Client: My target is PurS, a subunit of phosphoribosylformylglycinamidine synthase from Alphaproteobacteria: MTIDVIIDIFPKKEVLNPETEAVKKTLSNLGYKNIDELVLSKQIKLSFKNLNEEDCIYQSKLMCDQILVNTNIQDYEISLLKKD

The starting design is a 92-residue minibinder: GPFNVLYYFYQQAKEYFEGYDPDNPQYREQAEAVLENLDSKLNFARFSPAEQRAFRRFLRALRRAIGGSSEAARRALERFRRDLERIFEEEQ

A model of the two together, with the target as the first chain:
């Protein structure tokens, strides 16, 4: 049995993200003017073998805190999906 | 090409430094936070001597760019990308 973990990584609300601002400017210049909010995020999917749900979450959190996420300016959310 | 964690760090840096504007204090503050986080990554991954030299040179160039210009930030990003490509080719 494998356990899939979804990690969503996104900027903190108070952080001004230059890539997001560039996309907003481009869309505005193209005439898209009714956009209230634009968020650019990253999703990472991990598949674990031979590990229970609690350890999958724990290891995913360590990966985020140590490598995958710039915790000064980003937040992340970890979700579990099981395959049938 | 094969996954290399330094390419991942390059992409994290690019998100904030490619559009860096030194005249915006918020961009400057956030660039410093990104750089501090990237510097801490040296503690968690094992790199070859060539990789470590390239990554440290990259961080120094980003540090100088914070006090400099958007062009300096883009040059630091491009140089590091080319350094990584060169290192990968030499390992073949």
């Amino acid at each position: 049995m494998t356990i899939d973990v979804i990690i969503d990584i996104f900027p903190k609300k108070e952080v001004l993200n230059p890539e997001t601002e560039a996309v907003k400017k481009t869309l505005s210049n193209l005439g898209y003017k009714n956009i209230d909010e634009l968020v650019l995020s990253k999703q990472i999917k991990l598949s674990f073998k031979n590990l229970n749900e609690e350890d999958c979450i724990y290891q995913s959190k360590l990966m985020c805190d140590q490598i995958l996420v710039n915790t000064n300016i980003q937040d992340y959310e970890i979700s579990l999906l099981k395959k049938d | 090409g094969p996954f290399n964690v330094l390419y991942y760090f390059y992409q994290q840096a690019k998100e904030y430094f490619e559009g860096y504007d030194p005249d915006n204090p918020q961009y400057r503050e956030q660039a410093e936070a990104v750089l501090e986080n990237l510097d801490s990554k040296l503690n968690f991954a094992r790199f070859s001597p060539a990789e470590q030299r390239a990554f440290r040179r990259f961080l120094r160039a980003l540090r100088r760019a914070i006090g400099g210009s958007s062009e300096a930030a883009r040059r630091a990003l491009e140089r590091f990308r080319r350094d990584l490509e060169r290192i990968f080719e030499e390992e073949q």

How does it sit?

Consultant: All structures and outcomes here are computed, with no experimental check. The binder uses its first two helices. Tyr8, Phe9, Gln12, Lys41 and Phe44 gather around target residues 66–69, often hydrogen-bonding to their backbone. Tyr16, Gln26, Tyr27 and Gln30 cover target residues 14–18, while Ala33, Val34 and Asn37 meet the target loop at 70–73.

Client: What does Y27N+F44Y do to the binder?

Consultant: It scores below the start, which remains the working design. Tyr27 originally packs against target Leu16 and Pro18, and Phe44 against target Gln66. The variant has no reliable placement, so I can only suspect that the small asparagine covers the nonpolar patch poorly.

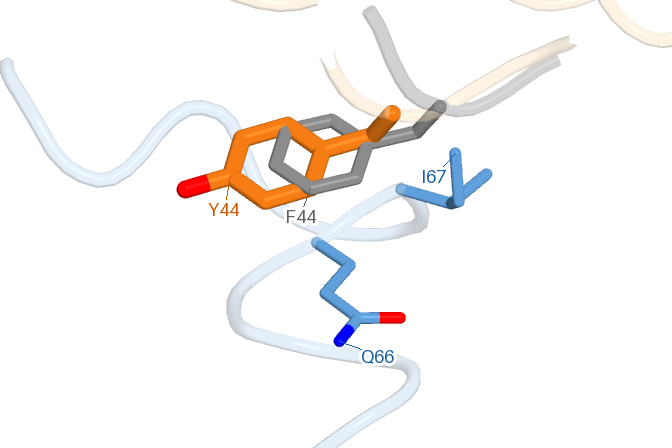
F44Y near target Gln66 and Ile67, with the old side chain gray, the new one orange and target residues blue. Only one of the repeated predictions is pictured each time, with dashes for its possible hydrogen bonds; the text counts only contacts that most of the models share.

Client: And Q30E+K41E?

Consultant: That is predicted to destabilize the complex greatly, leaving the binding position uncertain. In the working design, Gln30 hydrogen-bonds to the target's Leu16 backbone, and Lys41 to its backbone at Gln66, Ile67 and Val69. Glutamate cannot donate such bonds, a plausible cost at either position.

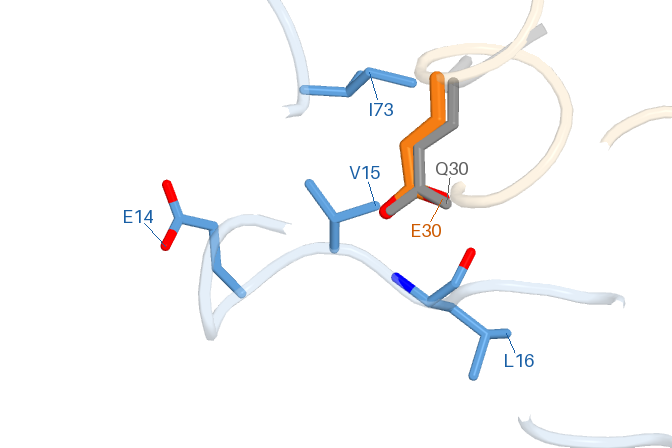
Q30E, overlaid on the earlier pose, near target Val15 and Leu16.

Client: What about Q26Y+K41N?

Consultant: It scores far below the start, again without a trustworthy pose. It replaces Gln26, which bonds to the backbone of target Glu14, and asparagine may be too short to do the job of Lys41.

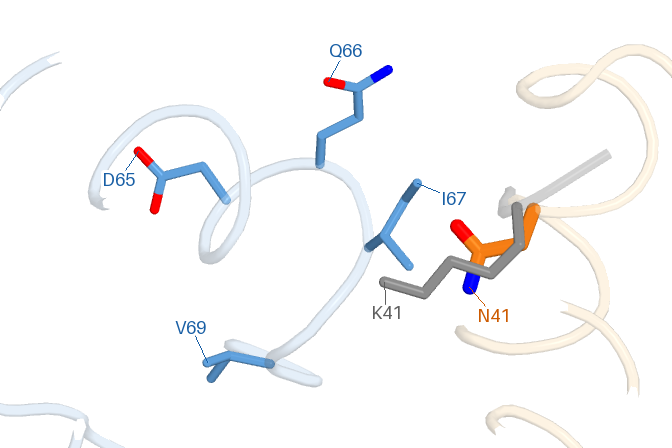
K41N near target Gln66, Ile67 and Val69.

Client: How does V34A fare?

Consultant: It is predicted to bind better and becomes the working design. Like valine, Ala34 touches target Ile73, but its backbone also bonds to target Asn70. Binder Asn37 gains a hydrogen bond to target Thr71, and binder Glu15 trades its bond to target Asn17 for a salt bridge with target Lys42. The smaller side chain probably lets helix 2 settle against the loop.

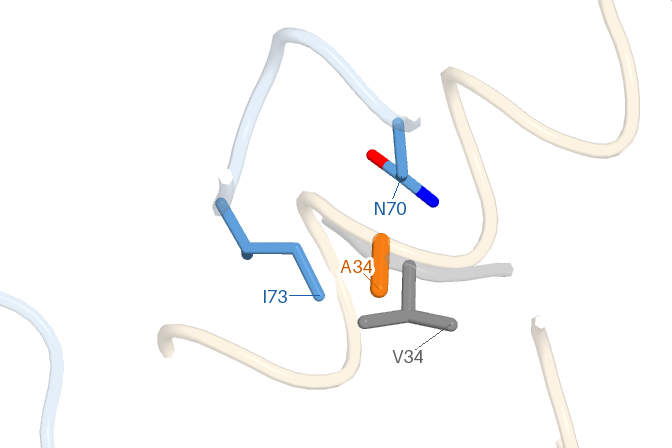
V34A beside target Asn70 and Ile73.

Client: What happens with E15M+E36R?

Consultant: The pair is predicted to diminish binding. Uncharged Met15 gives up the salt bridge to target Lys42, and binder Tyr16 loses its packing on target Pro18. Position 36 only grazes target Asn72 either way. Either loss could contribute.

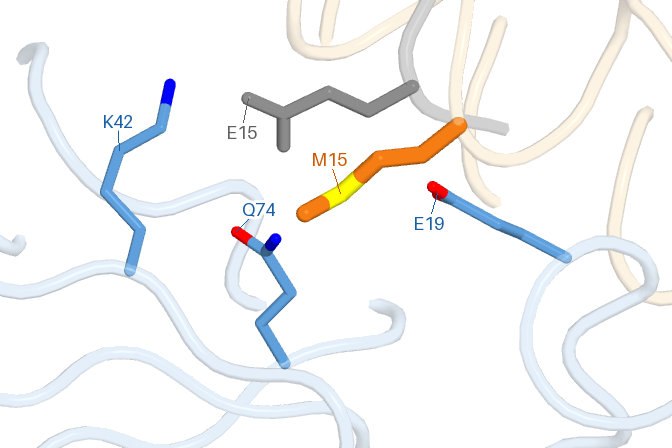
E15M near target Glu19, Lys42 and Gln74.

Client: And Y8L+Q12Y?

Consultant: It is predicted to bind far worse. Leu8 still touches target Leu68, but lacks the hydroxyl to bond to its backbone and no longer packs on target Ile67. Tyr12 keeps glutamine's bond to Leu68, loses the one to Ile67 and presses against target Lys42. Both the lost hydroxyl and the added bulk are suspects.

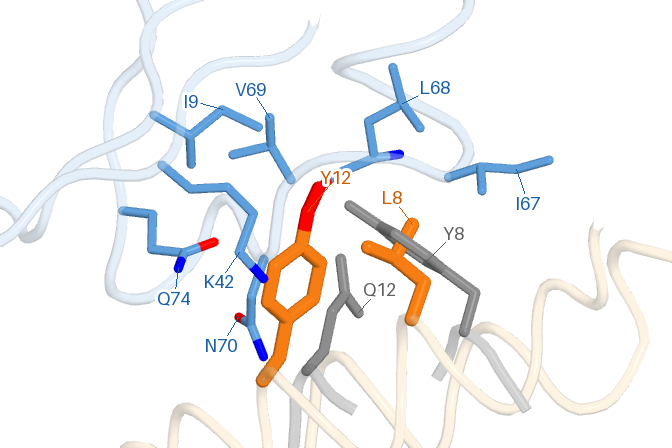
Q12Y and Y8L around target Lys42, Ile67 and Leu68.

Client: What of Y20M+Y27R?

Consultant: It scores below the working design. Arg27 adds a bond to the backbone of target Leu16 but abandons target Pro18, which position 20 only brushes before or after. Binder Gln26 and Gln30 also lose contacts. An aromatic ring may suit the proline better.

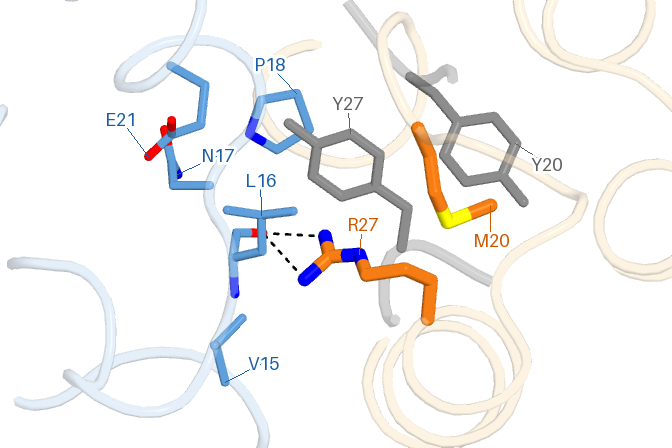
Y27R and Y20M near target Leu16 and Pro18.

Client: How about Q26R+K41Y?

Consultant: This is predicted to destabilize the complex severely. Arg26 preserves glutamine's contacts, which casts suspicion on Tyr41. It bonds to the target backbone at Ile67 instead of Gln66 and Val69, and the Glu15 salt bridge and Asn37's bond to target Thr71 disappear.

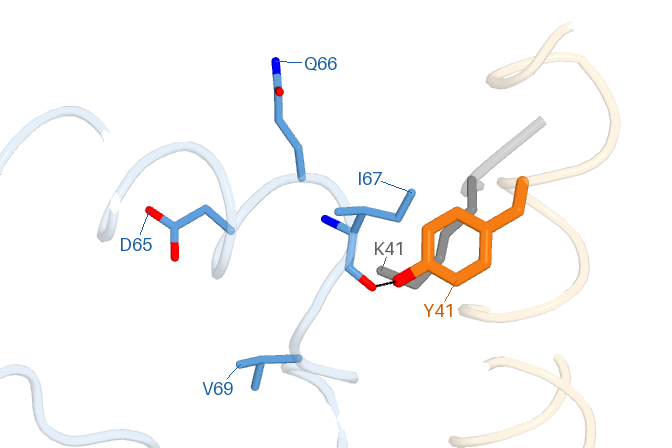
K41Y beside target Gln66, Ile67 and Val69.

Client: And Q26Y+K41N, now with Ala34 in place?

Consultant: It scores far below the working design. Tyr26 packs on target Leu16 but drops the bond to target Glu14. Asn41 hardly reaches target Gln66 and loses lysine's backbone bonds, consistent with a need for length there.

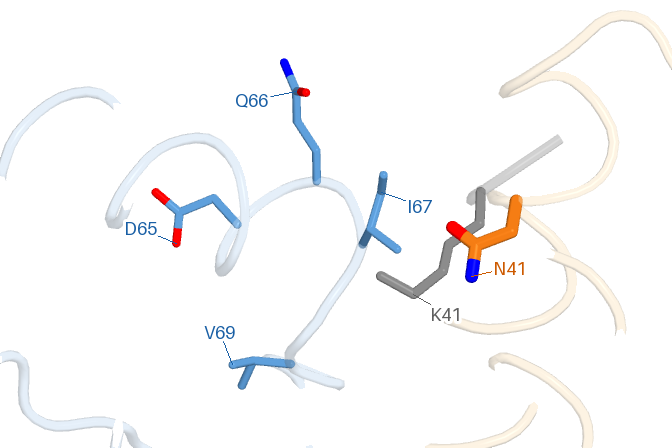
K41N near target Asp65, Gln66 and Val69.

Client: What does A33L do?

Consultant: It scores about level, so alanine stays. Leu33 loses the packing on target Asn72 but keeps the hydrogen bond, which comes from the binder's backbone and needs no particular side chain.

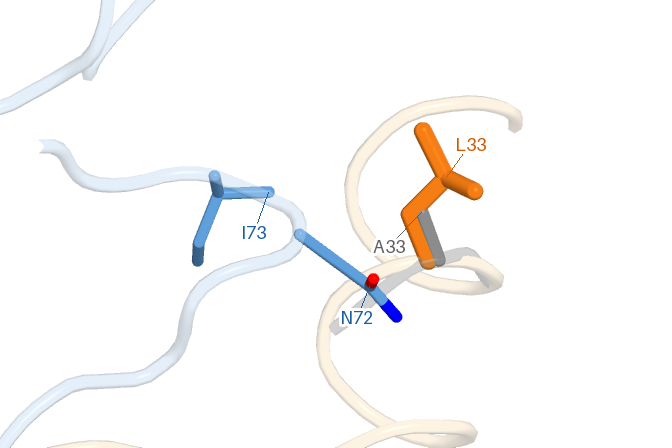
A33L beside target Asn72 and Ile73.

Client: And E36L?

Consultant: Predicted binding is essentially unchanged, and it is not kept. Both side chains merely skim target Asn72, so this position seems peripheral.

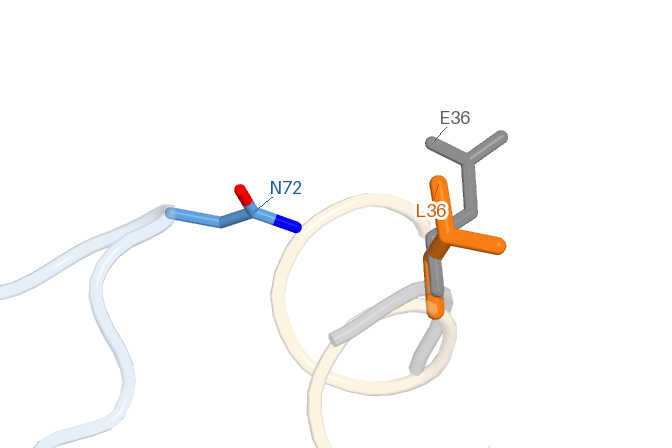
E36L near target Asn72.

Client: What about Y16F+K41L?

Consultant: It is predicted to bind worse. Phe16 retains tyrosine's packing on target Pro18 and Ile73. Leu41 cannot hydrogen-bond to the target backbone, and Asn37 loses its bond to target Thr71, making the lysine's removal the likelier cause.

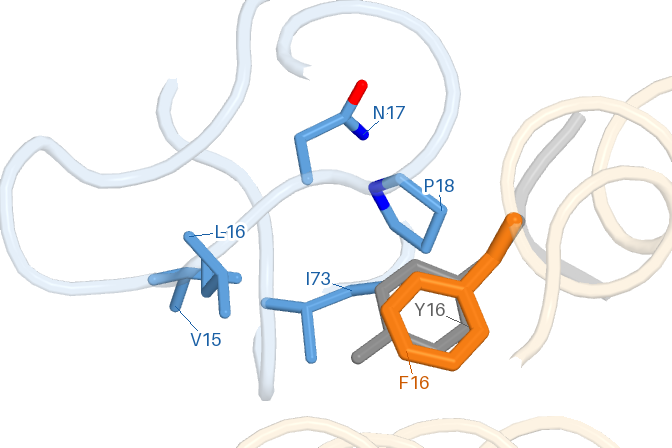
Y16F among target Asn17, Pro18 and Ile73.

Client: How does Q12A+E15S come out?

Consultant: It scores about the same and is not adopted. Ala12 gives up the backbone bonds to target Ile67 and Leu68, and Ser15 the salt bridge to target Lys42. Those contacts appear dispensable, so the bridge alone hardly explains the E15M+E36R result.

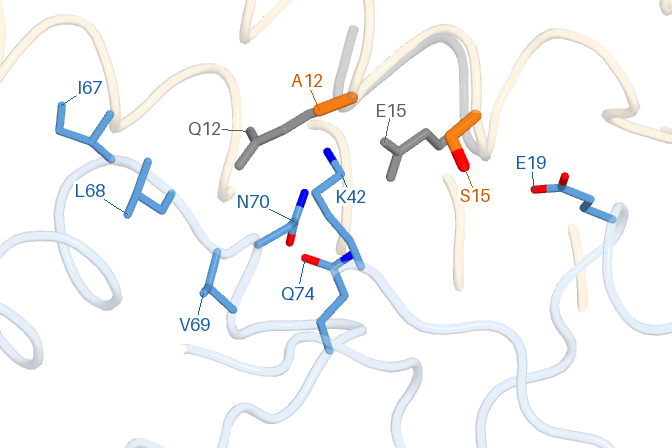
Q12A and E15S near target Glu19, Lys42 and Leu68.

Client: And Q12E+F44Y?

Consultant: Predicted binding holds steady, and the working design stands. Glu12 exchanges its bonds to the target backbone for one to target Gln74 and takes over the Lys42 salt bridge from binder Glu15. Tyr44 packs on target Gln66 as phenylalanine does. Its tolerance here points toward Y27N as the earlier problem.

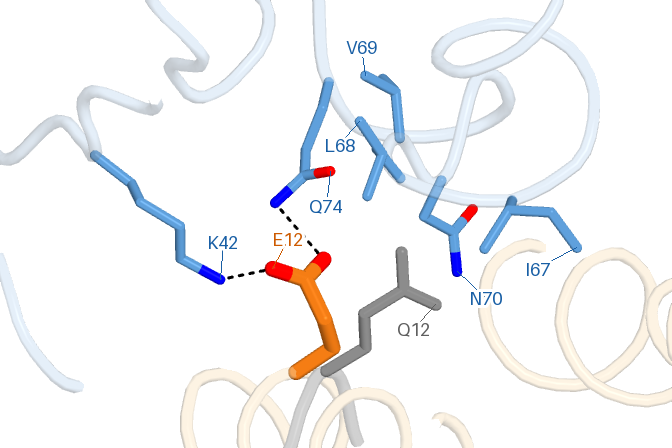
Q12E near target Lys42, Leu68 and Gln74.

Client: What happens with Q30D+L38W?

Consultant: The pair is predicted to boost binding, and both mutations carry forward. Trp38 packs on target Asn70, which leucine scarcely reaches. Asp30 keeps target Val15 but releases Leu16, and Lys41 loses its bond to target Gln66. Meanwhile, binder Glu18 gains a backbone-to-backbone bond with target Glu19, and binder Tyr20 packs on target Pro18. Broader coverage may explain the gain, though neither mutation is isolated.

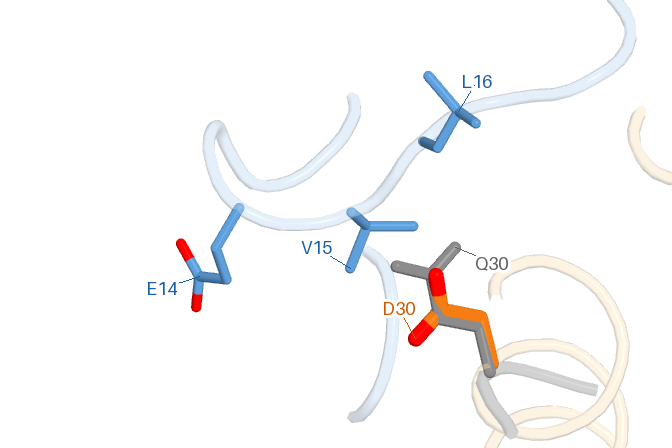
Q30D beside target Val15 and Leu16.

Client: And Q26V+F88R?

Consultant: It is predicted to stabilize the complex and becomes the working design. Val26 packs on target Leu16, as glutamine does, and position 88, in helix 4, has no lasting target contact either way. Valine is a natural partner for leucine, but the contacts do not explain the gain.

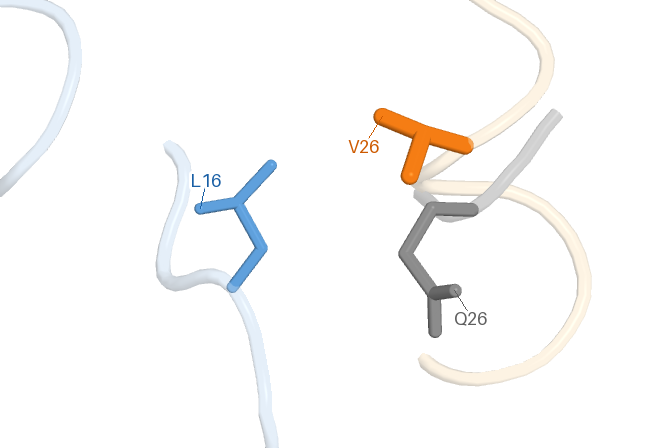
Q26V beside target Leu16.

Client: What about N37Q+F44L?

Consultant: It scores far below the working design. Gln37 actually adds contacts with target Thr71, and Leu44 still touches target Gln66, though Lys41 loses its packing on target Ile67. The contacts leave so large a drop unexplained; the longer amide or the missing ring might disturb the fit.

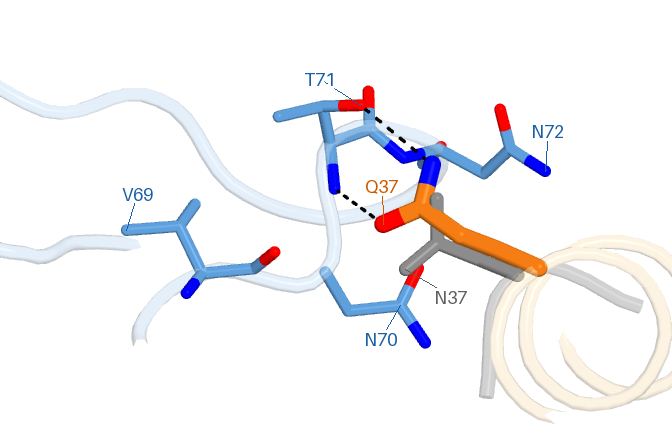
N37Q against target Asn70, Thr71 and Asn72.

Client: How does V26Q+Y27H do?

Consultant: It is predicted to diminish binding. Both positions still touch target Leu16, and His27 retains Pro18, but binder Ala33, Trp38 and Lys41 lose packing farther along the helix. The more polar pair may seat it less well.

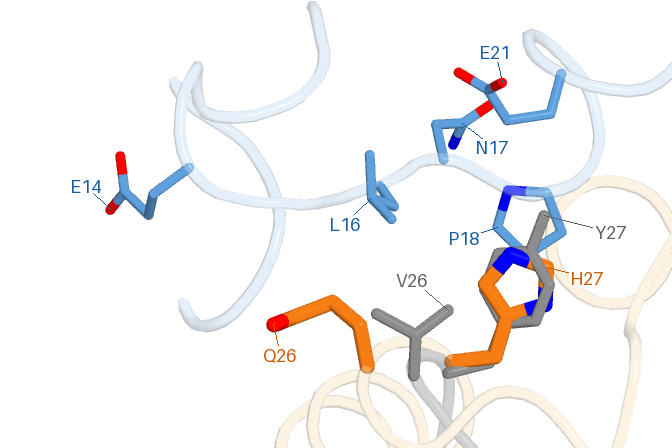
Y27H and V26Q near target Leu16 and Pro18.

Client: And A33K?

Consultant: It is predicted to bind worse. Lys33 keeps the backbone bond to target Asn72 and loses the packing, just as the tolerated leucine does. Here, however, Trp38 also lets go of target Asn70, and Lys41 of target Ile67, so the long, charged side chain may shift the helix.

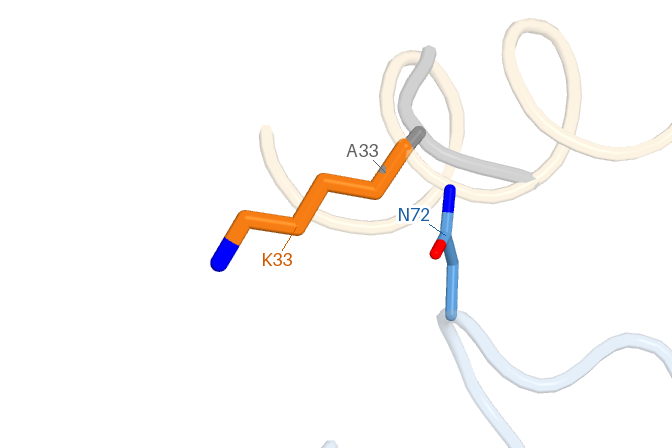
A33K beside target Asn72.

Client: Which design is best overall?

Consultant: The one carrying Q26V+Q30D+V34A+L38W+F88R. It scores far above the start, with a confidently predicted interface: GPFNVLYYFYQQAKEYFEGYDPDNPVYREDAEAALENWDSKLNFARFSPAEQRAFRRFLRALRRAIGGSSEAARRALERFRRDLERIREEEQ

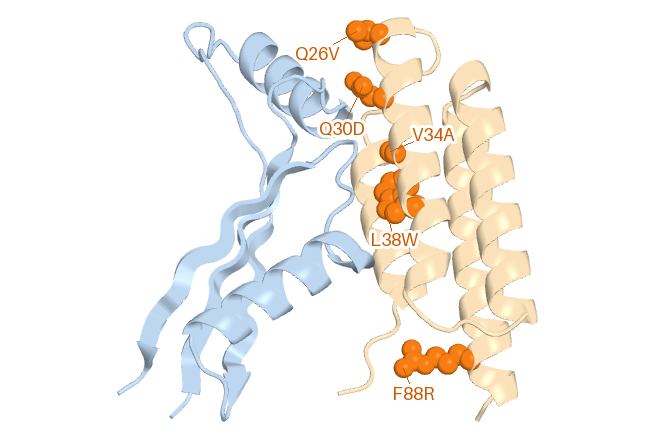
The final complex, with the target pale blue, the binder pale orange and side chains differing from the start as orange spheres.

Client: So what does this target want from a binder?

Consultant: The predictions favor hydrogen-bond donors that reach the target backbone around residues 65–69, notably binder Lys41 and Tyr8. Every variant replacing Lys41 scores lower, though each carries a second mutation. Along the target loop at 70–73, they favor a small Ala34, the clearest single gain, with Asn37 and Trp38 nearby. They also favor nonpolar cover for target Leu16 and Pro18, from Tyr16, Val26 and Tyr27, and an aromatic ring at 44 against target Gln66. Asp30 and Arg88 come with gains, but their own contributions are unknown.

Binder positions 12, 15 and 36 tolerate some changes. Avoid lysine at 33 and, on the evidence of paired mutations, replacing Lys41 or Tyr27, or combining Y8L with Q12Y or N37Q with F44L.